User: The target is a DUF493 domain-containing protein from Gammaproteobacteria, possibly just one domain of it: MCAQEKPIIKFPCDYPIKVIGDATPEFSEHVESVMNRQVGVRKYRKLSEKLSKNNTWVASTFIIKATSEEQVMTLSNCLKDDKCVKMVI

The starting binder is this nanobody: QVQLQESGGGLVQAGGSLRLSCAVSGSTSGIAATGWYRQAPGKQREFVASILSNGLTTYRDSVKGRFTISRDNAKNTVYLQMNSLKPEDTAVYYCNALAPAPDNPLEYDDYWGQGTQVTVSS

Predicted complex (target, then binder):
């Protein structure tokens, strides 16, 4: 069985990121604020949004111009700073 | 600059199928995502499907399982295969490309096609 190699990411790149949390205005405001601050208003786009069956959770898919692994990790941590965000993938 | 030309729209009976094509030309290197949006009369333009440069696809929930987005890199063409069509799918379908901005490649610009009409009769 071959050992599984970890992916090599060359920066800068178009990096997809999914943010999952409460389907509330507070979630949208928090996520937008973090994206604007950590990435920049012209350096990301929200591509899609999916609500759970009961409209209690939302999953928002973004693409960002990522410049380093540190930026992506910092972004993920900043997104998770509010309890309204449950997961960042 | 990026230019987009849609084709493949038309009139189809409910339950039928159509395949939309989006020919992408111009400065195509660096395109981050290509996708489809639609707009019915009196409604806002809404996301349908997208395929990212790494091959990841995303879909609007109401079309998932019925529509498939795909890309032919040799032809610089993105396709939307639409199966099990419903009258609610009637709209003008627009191709969109997300590409580097001309004056800053670390920023995004959107490019849009002219649209192709899809009409699903019951």
């Amino acid at each position: 069985m071959c050992a599984q190699e970890k992916p090599i990411i060359k920066f800068p790149c178009d990096y997809p990121i999914k943010v999952i949390g409460d389907a509330t205005p507070e979630f949208s405001e928090h996520v937008e604020s973090v994206m604007n601050r950590q990435v920049g208003v012209r350096k990301y786009r929200k591509l899609s949004e999916k609500l759970s069956k009961n409209n209690t959770w939302v999953a928002s898919t973004f693409i960002i111009k990522a410049t380093s692994e540190e930026q992506v990790m910092t972004l993920s941590n900043c997104l998770k700073d509010d309890k309204c965000v449950k997961m960042v993938i | 600059q990026v230019q987009l030309q849609e084709s493949g729209g038309g009139l189809v009976q409910a339950g039928g199928s159509l395949r939309l094509s989006c020919a992408v030309s111009g400065s195509t290197s660096g395109i981050a995502a290509t996708g489809w949006y639609r707009q019915a009369p009196g409604k806002q333009r809404e996301f349908v499907a997208s395929i990212l440069s790494n091959g990841l696809t995303t879909y609007r929930d109401s079309v998932k399982g019925r529509f498939t987005i795909s890309r032919d890199n040799a032809k610089n063409t993105v396709y939307l295969q639409m199966n099990s069509l419903k009258p609610e799918d009637t709209a003008v379908y627009y191709c969109n490309a997300l590409a580097p901005a001309p004056d800053n490649p670390l920023e995004y610009d959107d490019y849009w096609g002219q649209g192709t009409q899809v009409t699903v009769s019951s």

How does it sit?

Expert: The structures and the effects on binding are all computed, not measured. Numbering is sequential along each chain, with no antibody scheme.

The nanobody lies mostly against the target's strands. In CDR3, Tyr108 packs among target Asp14, Lys43, Tyr44, Arg45, Ile63, Ile64 and Lys65, while Glu107 and Asp110 form salt bridges with target Arg42 and Arg45. In CDR2, Leu52 rests on target Pro16, Leu47 and Ile63. CDR1 and the framework add further contacts. Each variant is compared with the parent, the best design so far.

User: Binder Leu106, in CDR3, packs against target Pro12. What does Leu106Arg do?

Expert: The modelled interaction gets weaker, and no reliable pose emerges. A charged side chain probably suits the nonpolar proline ring poorly.

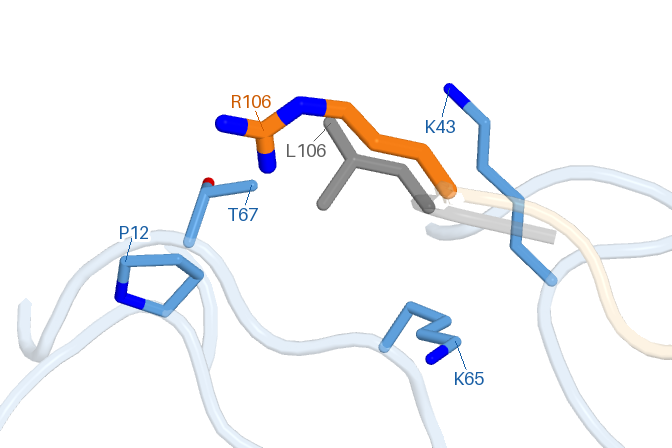
Leu106Arg near target Pro12 and Lys65, with the old side chain gray, the new one orange and target residues blue. In every panel, a dashed line is a polar contact in that particular model; a bond that most other predictions lack is treated as absent in the text.

User: Next door, Pro105 hydrogen-bonds through its backbone to target Lys65. What about Pro105Asp+Leu106Tyr?

Expert: This pair weakens the modelled interaction. Asp105 keeps the backbone bond, and Tyr106 touches target Pro12 and Thr67, so the contacts don't explain the loss or show which mutation causes it.

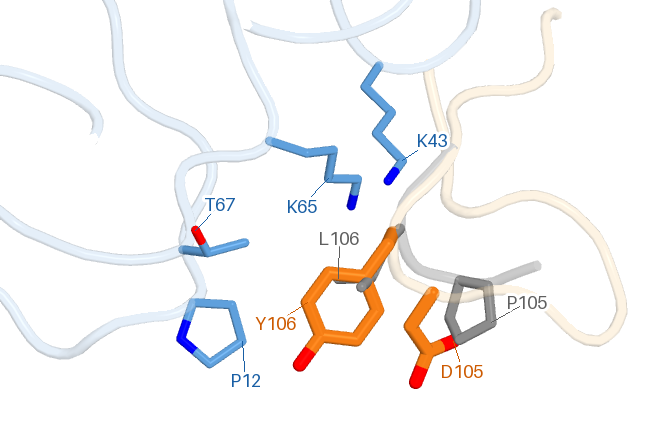
Pro105Asp+Leu106Tyr with target Pro12, Lys65 and Thr67.

User: Leu98, also in CDR3, lies against target Arg45. And Leu98Trp?

Expert: The modelled interaction becomes much weaker, with no dependable placement of the binder. Tryptophan may be too bulky here.

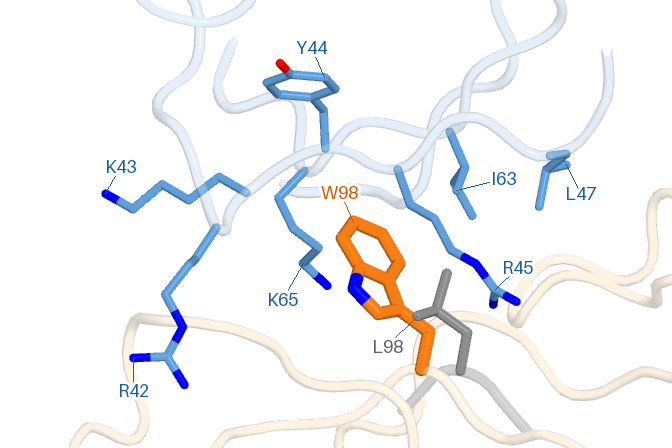
Leu98Trp with target Arg45, Leu47 and Ile63.

User: CDR2's Thr58 grazes target Ser48 and Thr61. Tyr108, besides its packing, hydrogen-bonds to Asp14 and the target backbone. How does Thr58Tyr+Tyr108Phe fare?

Expert: The modelled interaction is about unchanged, so the parent stays. Tyr58 packs on Ser48 and Thr61. Phe108 keeps the packing and the backbone bond to Arg42 but loses the other hydrogen bonds. The ring may matter more than the hydroxyl, though the two mutations could offset each other.

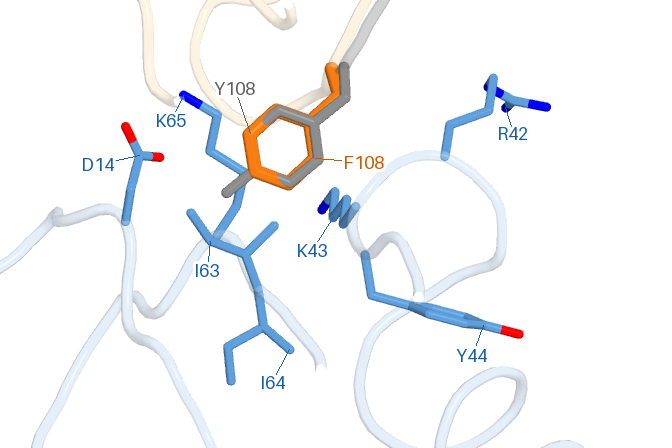
Tyr108Phe with target Asp14, Ile63 and Lys65.

User: Back at the leucine on target Pro12, what does Leu106Val do?

Expert: It makes the modelled interaction far weaker and leaves the pose uncertain. Valine is nonpolar too, so leucine's reach and shape probably matter.

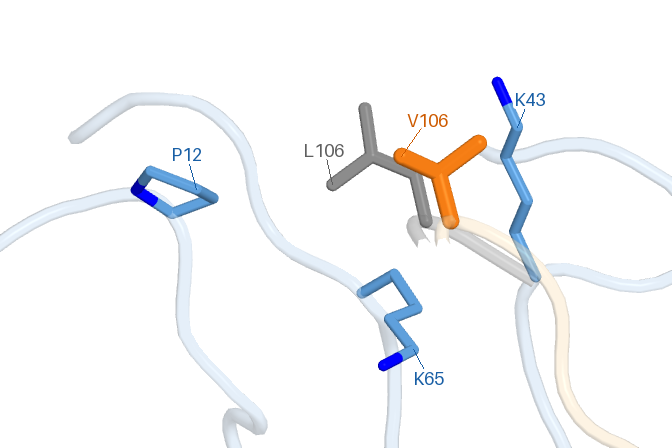
Leu106Val beside target Pro12, Lys43 and Lys65.

User: Pro100, in CDR3, only brushes target Lys65. What happens with Pro100Ser?

Expert: The modelled interaction gets stronger, and this variant becomes the parent. Ser100 hydrogen-bonds to Lys65, probably giving the lysine a polar partner that proline's ring cannot offer.

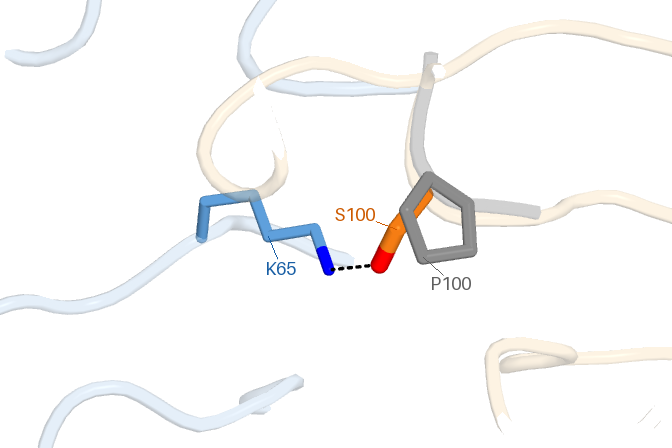
Pro100Ser beside target Lys65.

User: Ser50, in CDR2, has no lasting contact with the target. What about Ser50Thr?

Expert: The modelled interaction holds level, and the mutation is not kept. Thr50 makes no lasting contact either, which may be why the extra methyl matters little.

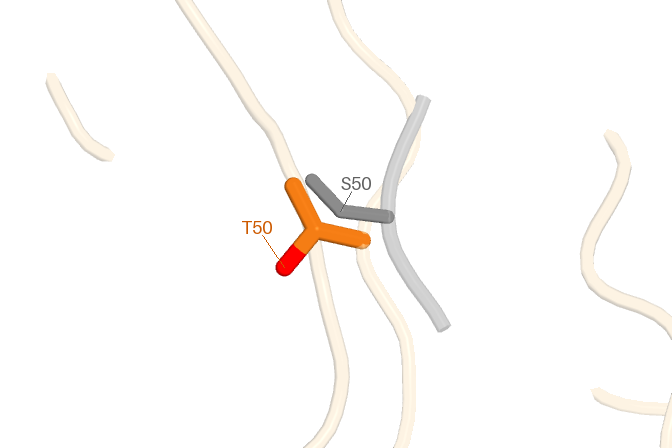
Ser50Thr, with no target residue near enough to draw.

User: Pro105 has that backbone bond to target Lys65. And Pro105Phe?

Expert: There is little change in the modelled interaction, so proline stays. Phe105 keeps the bond and adds packing on target Pro12, to no evident benefit. A backbone contact can plausibly tolerate different side chains.

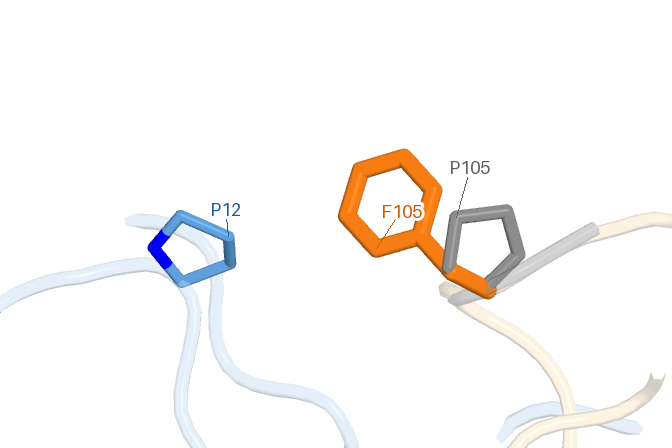
Pro105Phe beside target Pro12.

User: Ser100 now hydrogen-bonds to target Lys65. What does Ser100Asn do?

Expert: It leaves the modelled interaction much as it is, and serine remains. Asn100 also bonds to Lys65, suggesting that either small polar group serves.

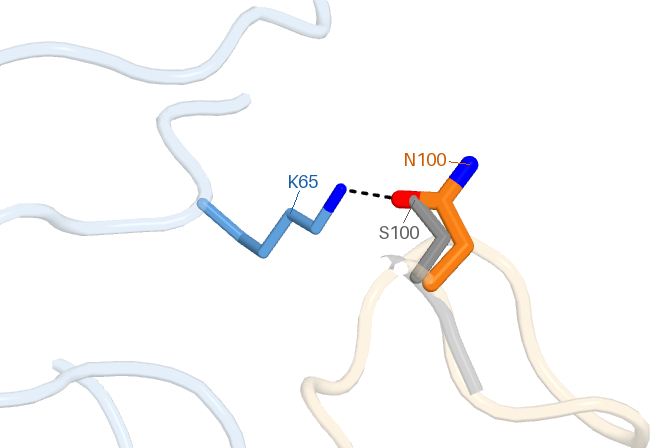
Ser100Asn beside target Lys65.

User: Tyr108 spans target Asp14, Lys43 to Arg45 and Ile63 to Lys65. How about Tyr108Thr?

Expert: The modelled interaction weakens sharply, and the binder has no trustworthy pose. Threonine has a hydroxyl but is probably too short to fill the ring's space.

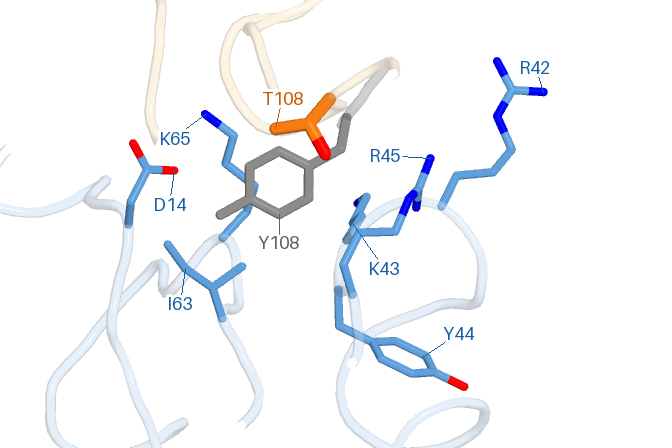
Tyr108Thr laid onto the parent's pose, with target Asp14, Arg45, Ile63 and Lys65.

User: Ala32, in CDR1, rests on target Asp14. What about Ala32Asn?

Expert: A much weaker modelled interaction results, without a settled pose. There may be little room beyond alanine's methyl.

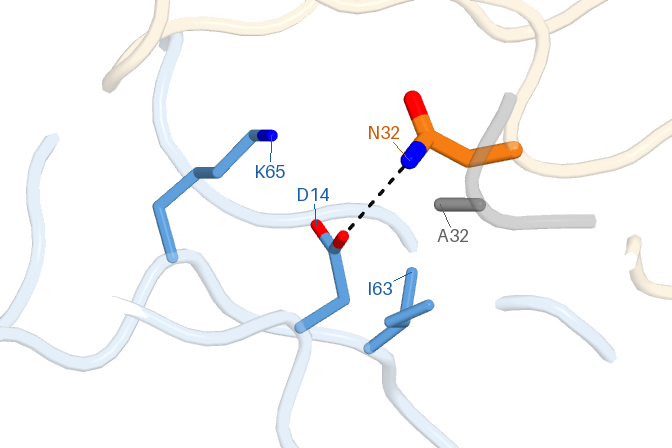
Ala32Asn with target Asp14, Ile63 and Lys65.

User: In this parent, Thr58 just grazes target Ser48. What does Thr58Leu do?

Expert: It strengthens the modelled interaction and is carried forward. Leu58 packs on target Leu47 and Thr61, probably extending the nonpolar patch that binder Leu52 makes with Leu47.

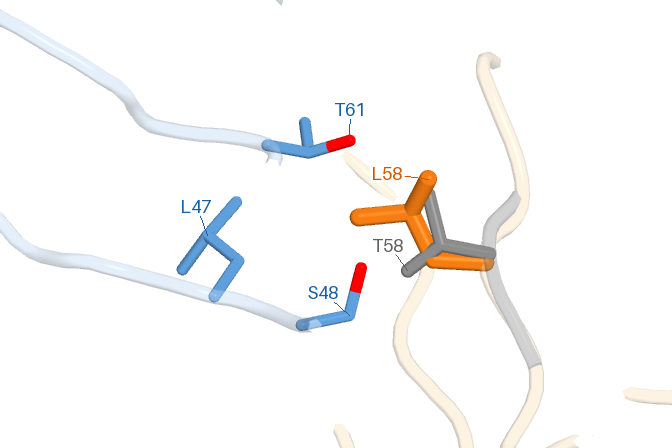
Thr58Leu with target Leu47, Ser48 and Thr61.

User: Ser100 and Tyr108 both contact target Lys65, the tyrosine among many other residues. And Ser100Thr+Tyr108Arg?

Expert: The modelled interaction gets far weaker, and no convincing pose is found. Arginine among the target's lysines and arginines is the likelier culprit, but neither mutation is tested alone.

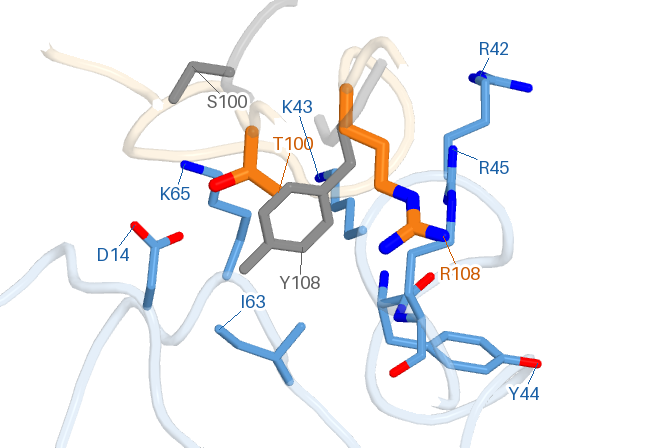
Ser100Thr+Tyr108Arg laid onto the parent's pose, with target Arg42, Lys43, Arg45 and Lys65.

User: Returning to the alanine against target Asp14, how does Ala32Gln fare?

Expert: The modelled interaction is much weaker. Gln32 packs on Asp14 and hydrogen-bonds to it, and binder Leu58 gains contact with Ser48, but Leu52 loses target Pro16 and Ile63. The larger side chain seems to shift the binder, costing more than the new bond returns.

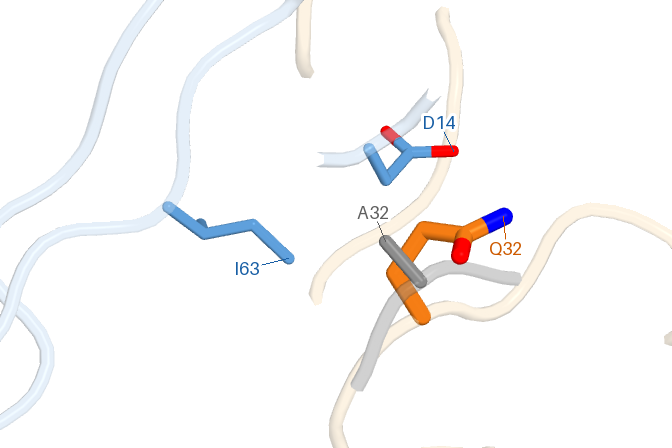
Ala32Gln with target Asp14 and Ile63.

User: Ser50 lacks a steady contact, and CDR3's Asp109 lightly touches target Arg45. What about Ser50Thr+Asp109Glu?

Expert: Together they give a stronger modelled interaction, and both enter the parent. Thr50 still has no steady contact and Glu109 only skims Arg45, so the contacts don't explain the gain. Ser50Thr alone made no difference in an earlier parent, which hints at Glu109 without isolating it.

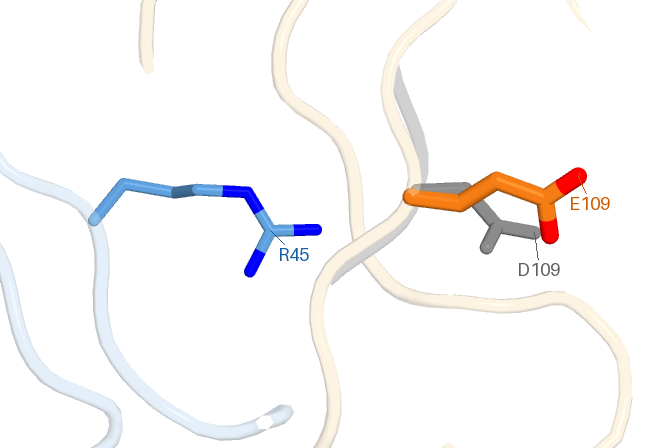
Asp109Glu beside target Arg45.

User: Tyr108 still has its broad packing and hydrogen bonds. What does Tyr108Val do?

Expert: It greatly weakens the modelled interaction. Val108 retains only the backbone bond to target Arg42 and packing on Lys65, and binder Pro105 loses its bond to Lys65. The large ring apparently helps seat the surrounding loop.

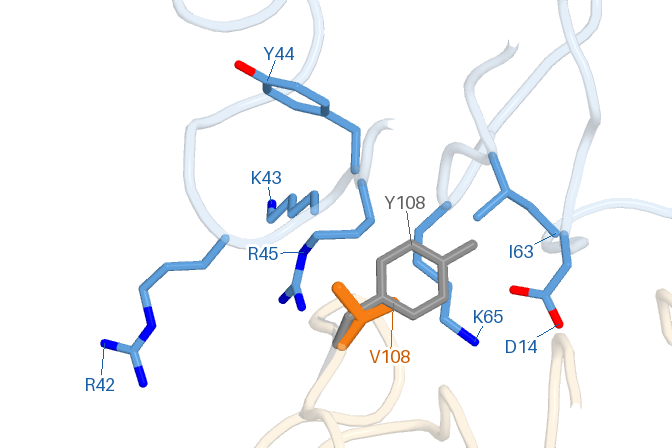
Tyr108Val with target Asp14, Arg42 and Lys65.

User: Leu98 packs on target Arg45, and Ser100 bonds to Lys65. And Leu98Glu+Ser100Glu?

Expert: The modelled interaction turns far weaker. Glu98 packs on Arg45 and forms a salt bridge with it, but binder Asp110 loses its own, and Glu100 hardly reaches Lys65. Framework Tyr37 gains a bond to the backbone of target Leu47. The acids may compete for Arg45, though the two mutations' effects can't be separated.

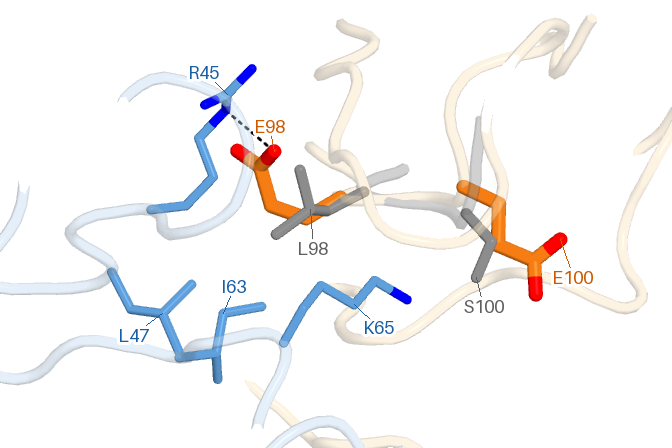
Leu98Glu+Ser100Glu with target Arg45, Leu47 and Lys65.

User: Ala32 and Tyr108 both touch target Asp14. What happens with Ala32Thr+Tyr108Asp?

Expert: The modelled interaction gets much weaker, and the pose is unresolved. Either mutation could be responsible: one enlarges a seemingly cramped residue, while the other removes the ring and puts an acid near Asp14.

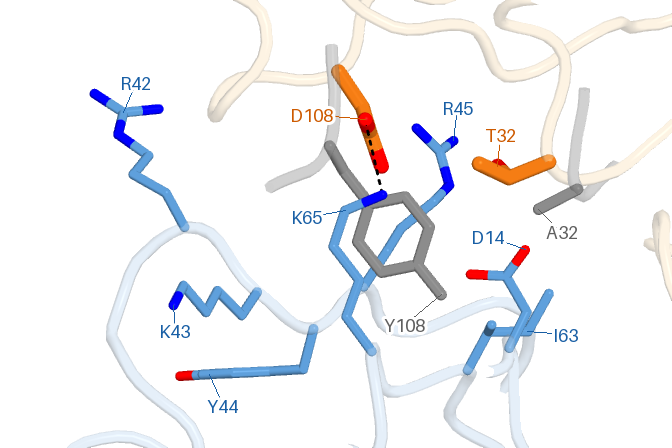
Ala32Thr+Tyr108Asp with target Asp14, Arg45, Ile63 and Lys65.

User: Which design is best overall?

Expert: The one carrying Ser50Thr+Thr58Leu+Pro100Ser+Asp109Glu. Its modelled interaction is far stronger than the starting design's, and its interface is confidently predicted.

Its sequence is: QVQLQESGGGLVQAGGSLRLSCAVSGSTSGIAATGWYRQAPGKQREFVATILSNGLTLYRDSVKGRFTISRDNAKNTVYLQMNSLKPEDTAVYYCNALASAPDNPLEYEDYWGQGTQVTVSS

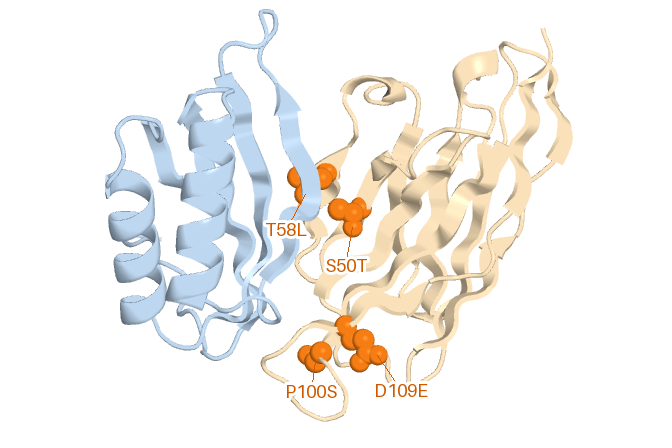
The final complex, with the target pale blue, the binder pale orange and side chains that differ from the start as orange spheres.

User: What does this target want from a binder?

Expert: The predictions favor an aromatic ring at binder position 108, filling the site formed by target Asp14, Lys43 to Arg45 and Ile63 to Lys65. Around it they favor alanine at 32 against Asp14, leucine at 106 on Pro12, leucine at 98 on Arg45, and serine or asparagine at 100 to hydrogen-bond with Lys65. Leucine at 58 joins Leu52 in covering target Leu47.

The best design keeps the salt bridges from Glu107 and Asp110 to target Arg42 and Arg45, though neither binder residue is varied. Thr50 and Glu109 are favored as a pair, and position 105 also accepts phenylalanine.

The predictions argue against small or charged residues at 108, larger ones at 32, tryptophan at 98, arginine or valine at 106, and glutamates at 98 and 100 together. They also warn against trading existing contacts for a new hydrogen bond or salt bridge.